Designing a minibinder against a peptidase C39-like domain

This site on a peptidase C39-like domain-containing protein poses a mixed chemical problem. Acidic side chains lie beside aromatic and aliphatic ones, next to a strand with backbone groups available for hydrogen bonding. A binder must cover the nonpolar surface while compensating polar groups for the water they lose.

The target sequence is: MVELLNAPNIDQYAWGAINGCEAASLLEGLHCLGKLTNVNYGEFLKQMPIDEGGNPNYGFGGSPYKNQAGKFEAIFVKPLADWAANYTTYEDLSDSGVEPIYQSVEAGNPVVTYVTVHFEKPEIETYPFGDVAINNHAVLVDGVNATQVHLSDPIDGKYYLDKSKFEKIYLSRNMALALLK

The starting binder, 73 residues long, is: NVAGLTPKEYRHAFYKARRQLKNLASRRSRAEAAAEGIGPDEYTANFDTPFEELLKDPEYAEAFRRYLAAEIQ

Here is the predicted structure of the unmutated complex.
């Protein structure tokens, strides 16, 4: 059976937010659930928790609007979930494989998933907080059928992608946040 | 060092330029689909064209050169 929640798409580059994929995917999901619909992406980015030490496990590192040498500009699941908790309940699906993602979407709950830009092989580098993919990306899963997922991607727009391709890259990250209606 | 960048900094600039090239290719693919009446609720992406294949097209090769130059200055 096809399930498509049809979340809105936020084009992060249209807002100058070259590093803003996690916040964009989160806001797409909130808007999909009818939450925070009076807040645009630029306003939402002003509220994004920042970690001054640049550790994505505590908050966003650096700036969503520019690249800075030596910084890893990202926010990972735990601080993203803490931010999301101001607006919706959630379930952290990290390290649980793909089936909980598909079950969540089938139940009407979109899922922020951590992947890579253009679903390319993760390019791993070592930082003080661990090994990370420098081509880190986040997209919202808002649809699933027998062979494909549907994504609202802050870089590449809305599209279907074969599950084999999605799963290969997602499982290299295994980081996801379901937003509960 | 290339253009005063460490090897790590150059590698980051290279990946950012490569990302921009892939963004261009993705945008063109979606525009072609839209011209044929295939909208975002029907469009299937695959991202399978290797970066090196894109560079065989002179327009993409030129675009990549510009993207990389911008990233290393």
């Amino acid at each position: 059976m096809v399930e498509l929640l049809n979340a809105p798409n936020i084009d992060q580059y249209a807002w100058g937010a070259i590093n803003g994929c996690e916040a964009a995917s989160l806001l797409e999901g909130l808007h999909c659930l009818g939450k925070l619909t009076n807040v645009n992406y630029g306003e939402f980015l002003k509220q994004m928790p920042i970690d001054e030490g640049g550790n994505p496990n505590y908050g966003f590192g650096g700036s969503p609007y520019k690249n800075q040498a030596g910084k890893f500009e990202a926010i990972f699941v735990k601080p993203l979930a803490d931010w999301a908790a101001n607006y919706t309940t959630y379930e952290d699906l990290s390290d649980s494989g793909v089936e909980p993602i598909y079950q969540s979407v089938e139940a009407g709950n979109p899922v922020v998933t951590y992947v890579t830009v253009h679903f390319e092989k993760p390019e791993i580098e070592t930082y003080p907080f661990g090994d990370v993919a420098i081509n880190n990306h986040a997209v919202l899963v808002d649809g699933v059928n027998a062979t494909q997922v549907h994504l609202s991607d802050p870089i590449d727009g809305k599209y279907y992608l074969d599950k084999s391709k999605f799963e290969k890259i997602y499982l290299s990250r295994n980081m996801a946040l379901a937003l509960l209606k | 060092n290339v253009a005063g960048l460490t090897p790590k900094e150059y590698r980051h600039a290279f990946y950012k330029a490569r990302r921009q090239l892939k963004n261009l290719a993705s945008r063109r693919s979606r525009a072609e689909a839209a011209a044929e009446g295939i909208g975002p609720d029907e469009y299937t992406a695959n991202f399978d064209t290797p970066f090196e294949e894109l560079l065989k097209d002179p327009e993409y090769a030129e675009a990549f050169r510009r993207y990389l130059a911008a990233e290393i200055q």

The binder meets the target through its first helix and a later loop. All structures and binding effects here, however plausible, are computed predictions and not measurements.

The first design changes the binder's asparagine 23 to threonine, in the first helix, where the asparagine hydrogen-bonds to target His118. This substitution yields a tighter predicted binder and becomes the running best. Thr23 keeps the bond and also rests against target Tyr13 and Ile155, so its methyl group probably adds useful nonpolar contact.

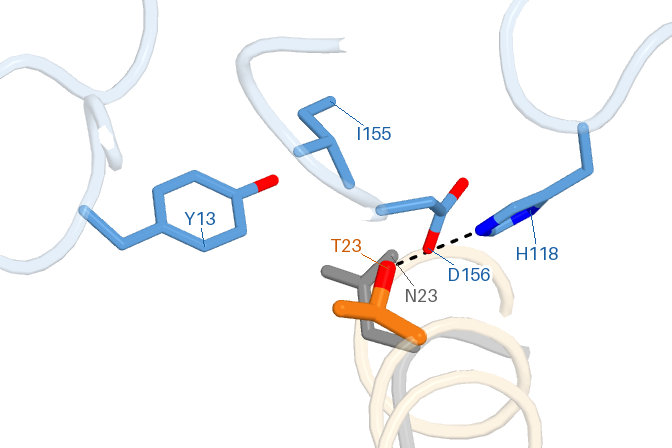
Asparagine 23 to threonine, with the old side chain gray, the new one orange, and target Tyr13, His118, Ile155 and Asp156 blue. In every panel, a dashed line is a polar contact in that particular model; the discussion ignores those that don't recur across predictions.

Next come tyrosine 15 to histidine and lysine 16 to threonine in the helix, with tyrosine 43 to valine in the loop. The originals touch target Asn135, Asn67 and Tyr159, respectively. Here is what the trio does: it sharply lowers predicted affinity. His15 reaches target Glu123 and Ile134, Thr16 loses the hydrogen bond to target Asn67, and Val43 retains backbone pairing with target Tyr160. The blame cannot be apportioned.

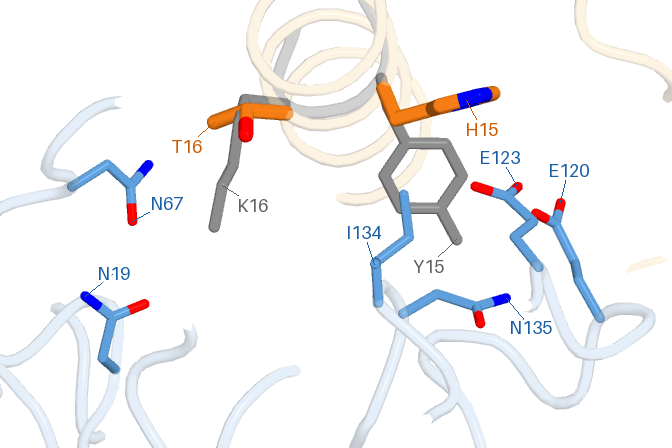
Tyrosine 15 to histidine and lysine 16 to threonine, near target Asn67, Glu123 and Asn135.

Proline 40 to glutamate alters a loop residue that lies against target Lys158 and bonds through its backbone to target His150. So changed, the binder is expected to bind about as before, and proline stays. Glu40 adds a salt bridge to that lysine, perhaps offset by greater loop flexibility.

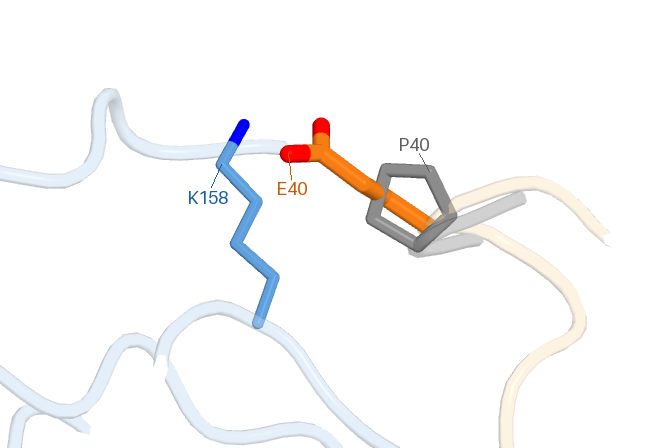
Proline 40 to glutamate, beside target Lys158.

Now take threonine 44 to glutamate, alanine 45 to glutamine and phenylalanine 47 to valine. The first two loop residues lie along target Tyr160, while Phe47 nestles among target His118, Phe119, Asp156, Tyr159 and Leu161. On this prediction, the substitutions would make binding much weaker. Glu44 and Gln45 still form hydrogen bonds, but Val47 only grazes target Lys165. The vacated, largely aromatic pocket is a likely cause, though not an isolated one.

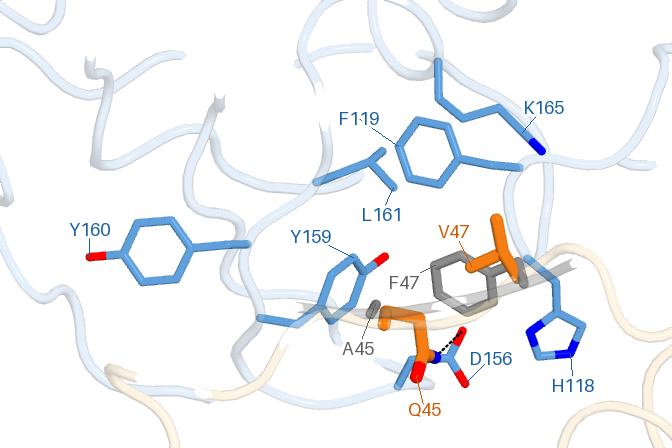
Phenylalanine 47 to valine and alanine 45 to glutamine, with target Phe119, Tyr159 and Tyr160.

Arginine 27 to glutamate accompanies aspartate 48 to serine. In the helix, Arg27 pairs with target Asp11 and bonds to the backbone of target Ile155; in the loop, Asp48 pairs with target Lys165. Applied together, the substitutions yield a looser predicted binder. Neither new residue holds a lasting contact, so either loss could be responsible.

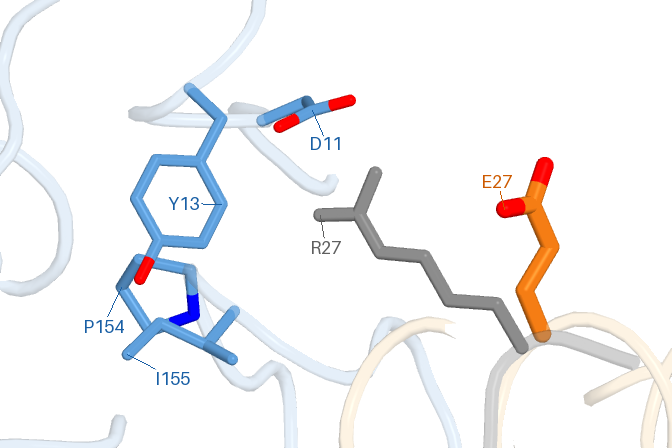
Arginine 27 to glutamate, near target Asp11 and Ile155.

Glutamate 71 to threonine affects the third helix, where the glutamate merely brushes target Asn67. Its effect is to lower computed affinity greatly. Thr71 is equally peripheral, and although binder His12 loses its hold on target Glu125, the local contacts do not explain the drop.

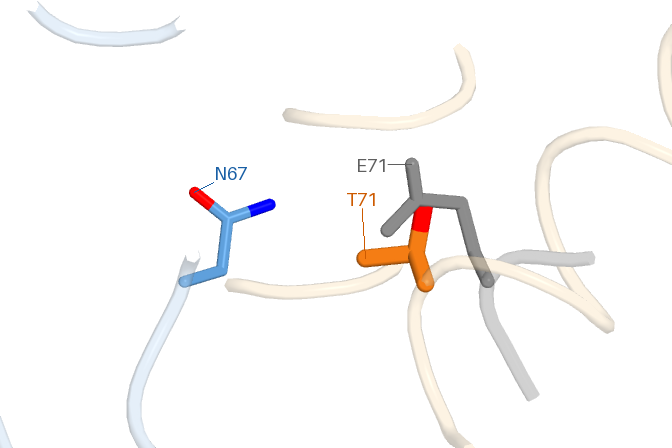
Glutamate 71 to threonine, near target Asn67.

Another design combines arginine 27 to isoleucine with tyrosine 43 to tryptophan. Arg27 engages target Asp11 and Ile155, and Tyr43 lies along target Tyr159 and Tyr160. The binder is now predicted to bind far less readily. Trp43 preserves the strand contacts, whereas Ile27 has no polar side chain group and disengages. That loss may matter, although tryptophan's bulk could also contribute.

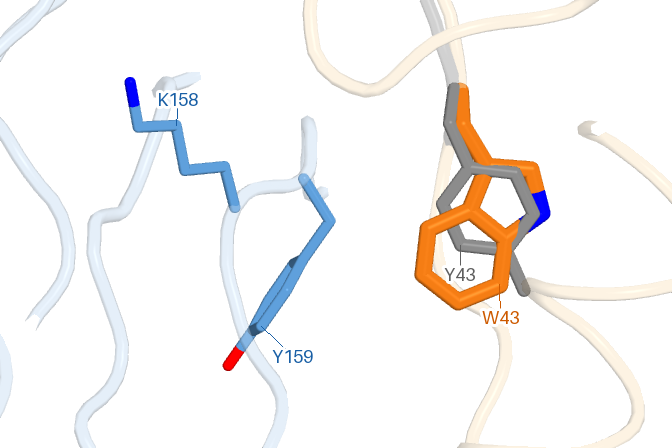
Tyrosine 43 to tryptophan, beside target Lys158 and Tyr159.

Consider arginine 11 to histidine with aspartate 41 to asparagine. Helix residue Arg11 forms a salt bridge with target Glu125, and loop residue Asp41 touches target Leu4. On this prediction, the pair would make binding stronger, and both join Thr23 in the running best. His11 hydrogen-bonds to target Glu123, while Asn41 adds bonds to target Asn6 and His150. An amide can donate as well as accept hydrogen bonds, which may help, but neither substitution is tested alone.

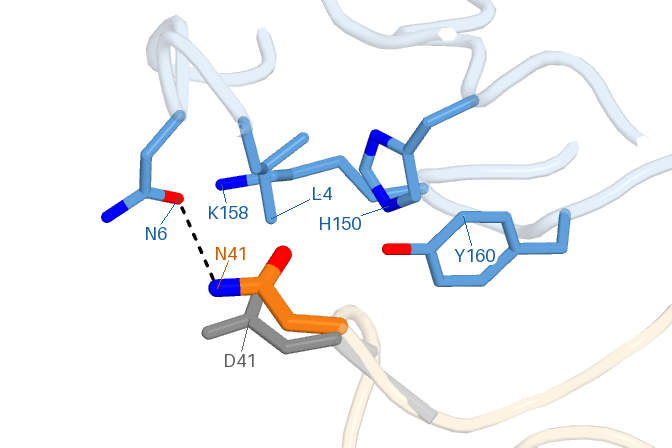
Aspartate 41 to asparagine, among target Leu4, Asn6 and His150.

The next design makes three changes: arginine 19 to methionine, threonine 23 to glutamine and aspartate 48 to methionine. From the helix, Arg19 bonds to target Tyr13 and the target's Ile18 backbone; Thr23 bonds to target His118, and Asp48 pairs with target Lys165. Together they yield a much looser modelled binder. All those links vanish, though Met19 still touches target Val117 and Gln23 finds the backbone of target Ile155. The lost polar contacts plausibly outweigh that gain.

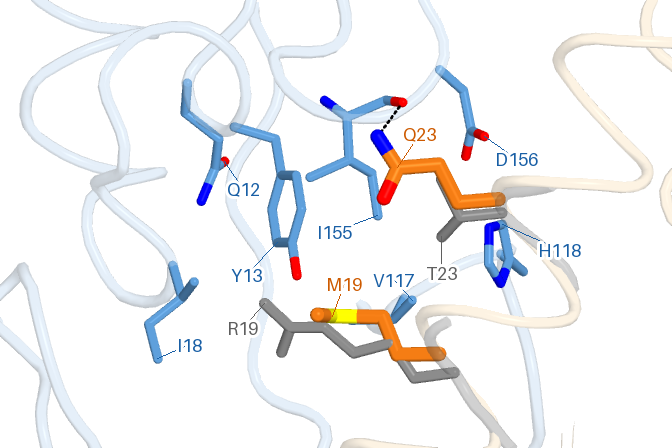
Arginine 19 to methionine and threonine 23 to glutamine, with target Tyr13, Val117, His118 and Ile155.

Histidine 11 to arginine, tyrosine 15 to asparagine and threonine 44 to valine replace residues touching target Glu123, Asn135 and Gln148, respectively. Here is what they do: they leave predicted affinity about unchanged, and none is kept. The new side chains make marginal contact at most, but binder Arg19 gains a salt bridge to target Glu123, which may compensate.

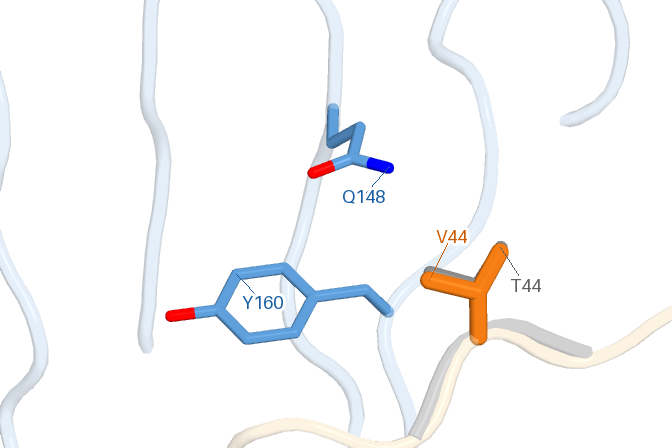
Threonine 44 to valine, beside target Gln148 and Tyr160.

Tyrosine 15 to asparagine returns with lysine 16 to arginine and alanine 45 to glutamine. Tyr15 leans on target Asn135, Lys16 skims target Asn19 and Asn67, and Ala45 pairs with the backbone of target Tyr160. The binder is now expected to bind more readily, and all three enter the running best. Asn15 and Arg16 make little contact, and Gln45 keeps the pairing. Any benefit may be indirect: binder Arg19 gains a salt bridge to target Glu123, and binder Asn46 bonds to target Asp162.

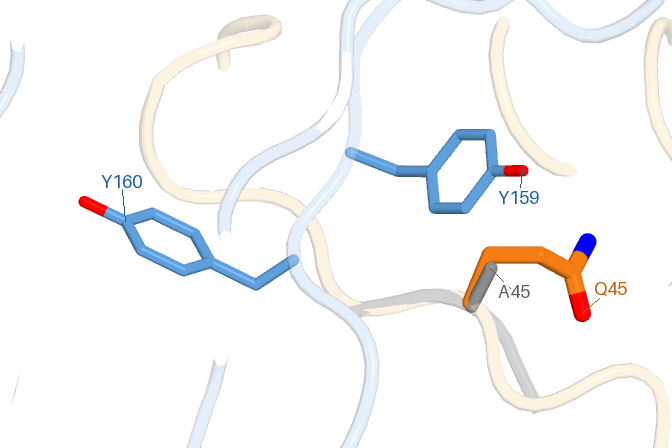
Alanine 45 to glutamine, along target Tyr159 and Tyr160.

Serine 26 to arginine comes with asparagine 41 to isoleucine. Ser26, in the helix, hydrogen-bonds to target Asp156, and Asn41 to target Asn6 and His150. On this prediction, binding would be much weaker. Arg26 forms a salt bridge with that aspartate, but Ile41 loses contact, and binder Pro40 and Thr44 lose hydrogen bonds too. This suggests a loosened loop, to which either substitution could contribute.

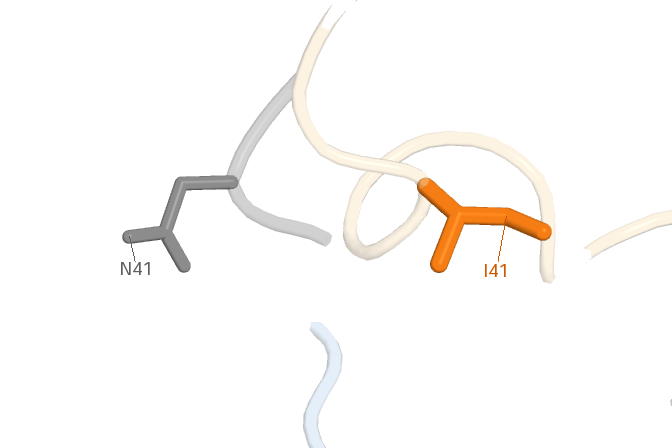
Asparagine 41 to isoleucine, with the old binder laid onto the new pose and no target residue near enough to draw.

Next are serine 26 to glutamine, arginine 27 to lysine and phenylalanine 47 to leucine, whose original partners include target Asp156, Ile155 and the aromatic pocket, respectively. These yield a far looser predicted binder. Gln26 keeps its hydrogen bond, Lys27 scarcely reaches its partners, and Leu47 touches only target Phe119 and Leu161. Preserving charge and hydrophobicity may not suffice when shape changes.

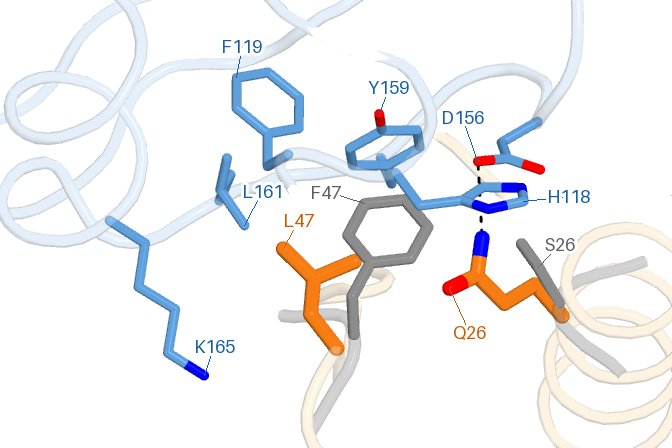
Phenylalanine 47 to leucine and serine 26 to glutamine, with target His118, Phe119, Asp156 and Tyr159.

Lysine 22 to glutamine is paired with glutamine 45 to alanine. Helix residue Lys22 lies on target His118 and forms a salt bridge with target Glu120, while Gln45 follows the target strand. Their effect is to keep computed affinity about level, so the running best stands. Gln22 hydrogen-bonds to that glutamate and Ala45 retains backbone pairing. Binder Asn46 lets go of target Asp162, suggesting that contact is dispensable.

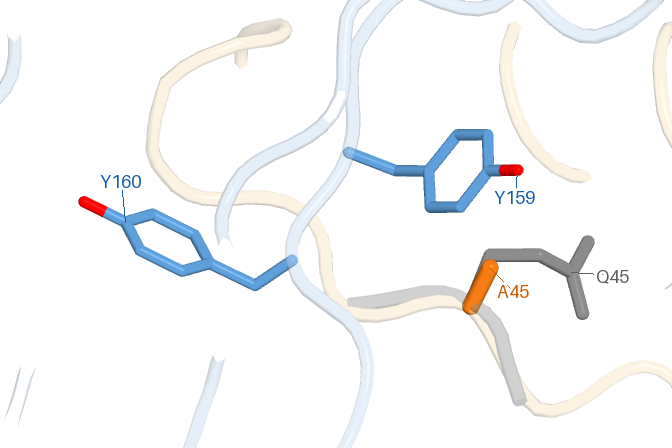
Glutamine 45 to alanine, along target Tyr159 and Tyr160.

Arginine 19 to threonine, threonine 23 to isoleucine and phenylalanine 47 to asparagine replace residues engaging target Glu123, His118 and the aromatic pocket, respectively. The binder is now predicted to bind less readily. Thr19 and Ile23 make nonpolar contacts but lose the polar ones, and Asn47 finds no steady partner. Any of these losses could contribute.

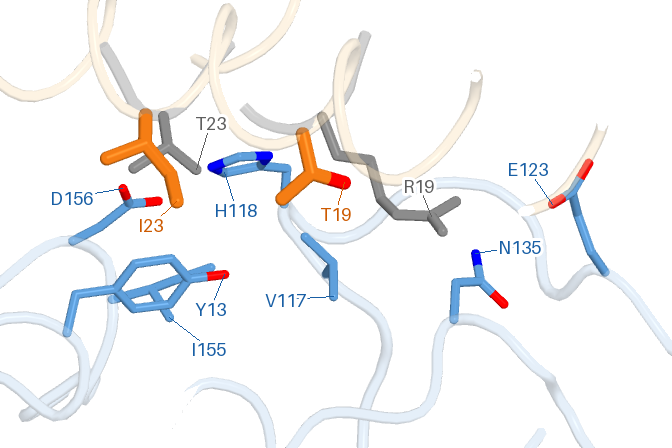
Threonine 23 to isoleucine and arginine 19 to threonine, near target Tyr13, Val117, His118 and Glu123.

Lysine 22 to alanine revisits the residue touching target His118 and Glu120. On this prediction, binding would be little different, and lysine stays. Ala22 still touches the histidine, so the salt bridge apparently adds little, as is common for charge pairs exposed to water.

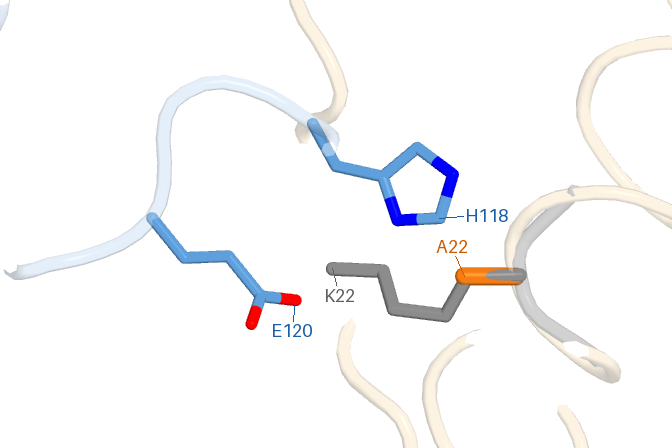
Lysine 22 to alanine, beside target His118 and Glu120.

Arginine 27 to histidine comes with asparagine 46 to aspartate. Arg27 engages target Asp11 and Ile155, and loop residue Asn46 engages target Asp162 and Lys165. The pair yields a binder predicted to be roughly equivalent to the running best, and is not kept. His27 retains only the bond to the target's Ile155 backbone, and Asp46 only its own backbone bond to target Lys165. These may matter more than the contacts lost.

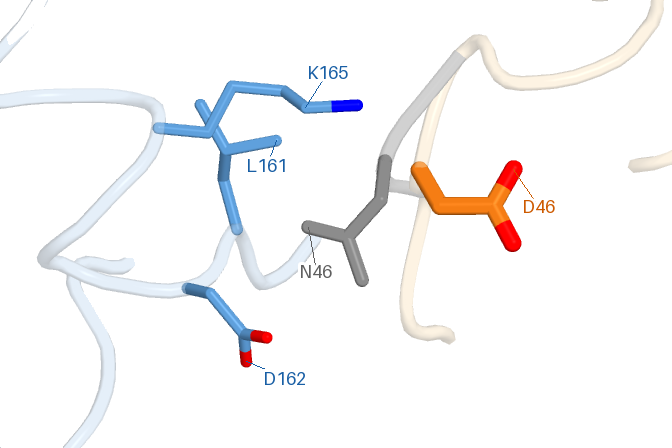
Asparagine 46 to aspartate, near target Leu161, Asp162 and Lys165.

The best design overall carries His11, Asn15, Arg16, Thr23, Asn41 and Gln45, and is predicted to bind far better than the start, with a confidently modelled interface. Its sequence is: NVAGLTPKEYHHAFNRARRQLKTLASRRSRAEAAAEGIGPNEYTQNFDTPFEELLKDPEYAEAFRRYLAAEIQ

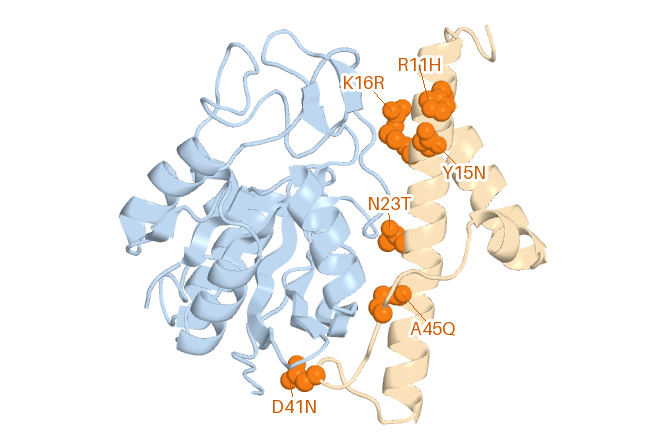
The final complex, with the target pale blue, the binder pale orange, and side chains differing from the start as orange spheres.

In the binder's first helix, the predictions favor threonine at 23, combining a hydrogen bond to target His118 with nonpolar packing, and a donor at 27 that reaches the backbone of target Ile155. They also lean toward keeping Arg19 and the small, polar Ser26. In the loop, they favor an amide at 41, phenylalanine at 47 in the aromatic pocket, an acid at 48 facing target Lys165, and backbone pairing with target Tyr160 through Tyr43 and residue 45. Most of these preferences are inferred from combined substitutions.

Binder positions 22 and 40 appear tolerant, and adding or removing a salt bridge there scarcely moves predicted affinity. The predictions argue against shrinking Phe47, replacing the polar residues at 19, 27, 41 or 48 with hydrophobic ones, and assuming that a peripheral residue such as binder Glu71 is free to change.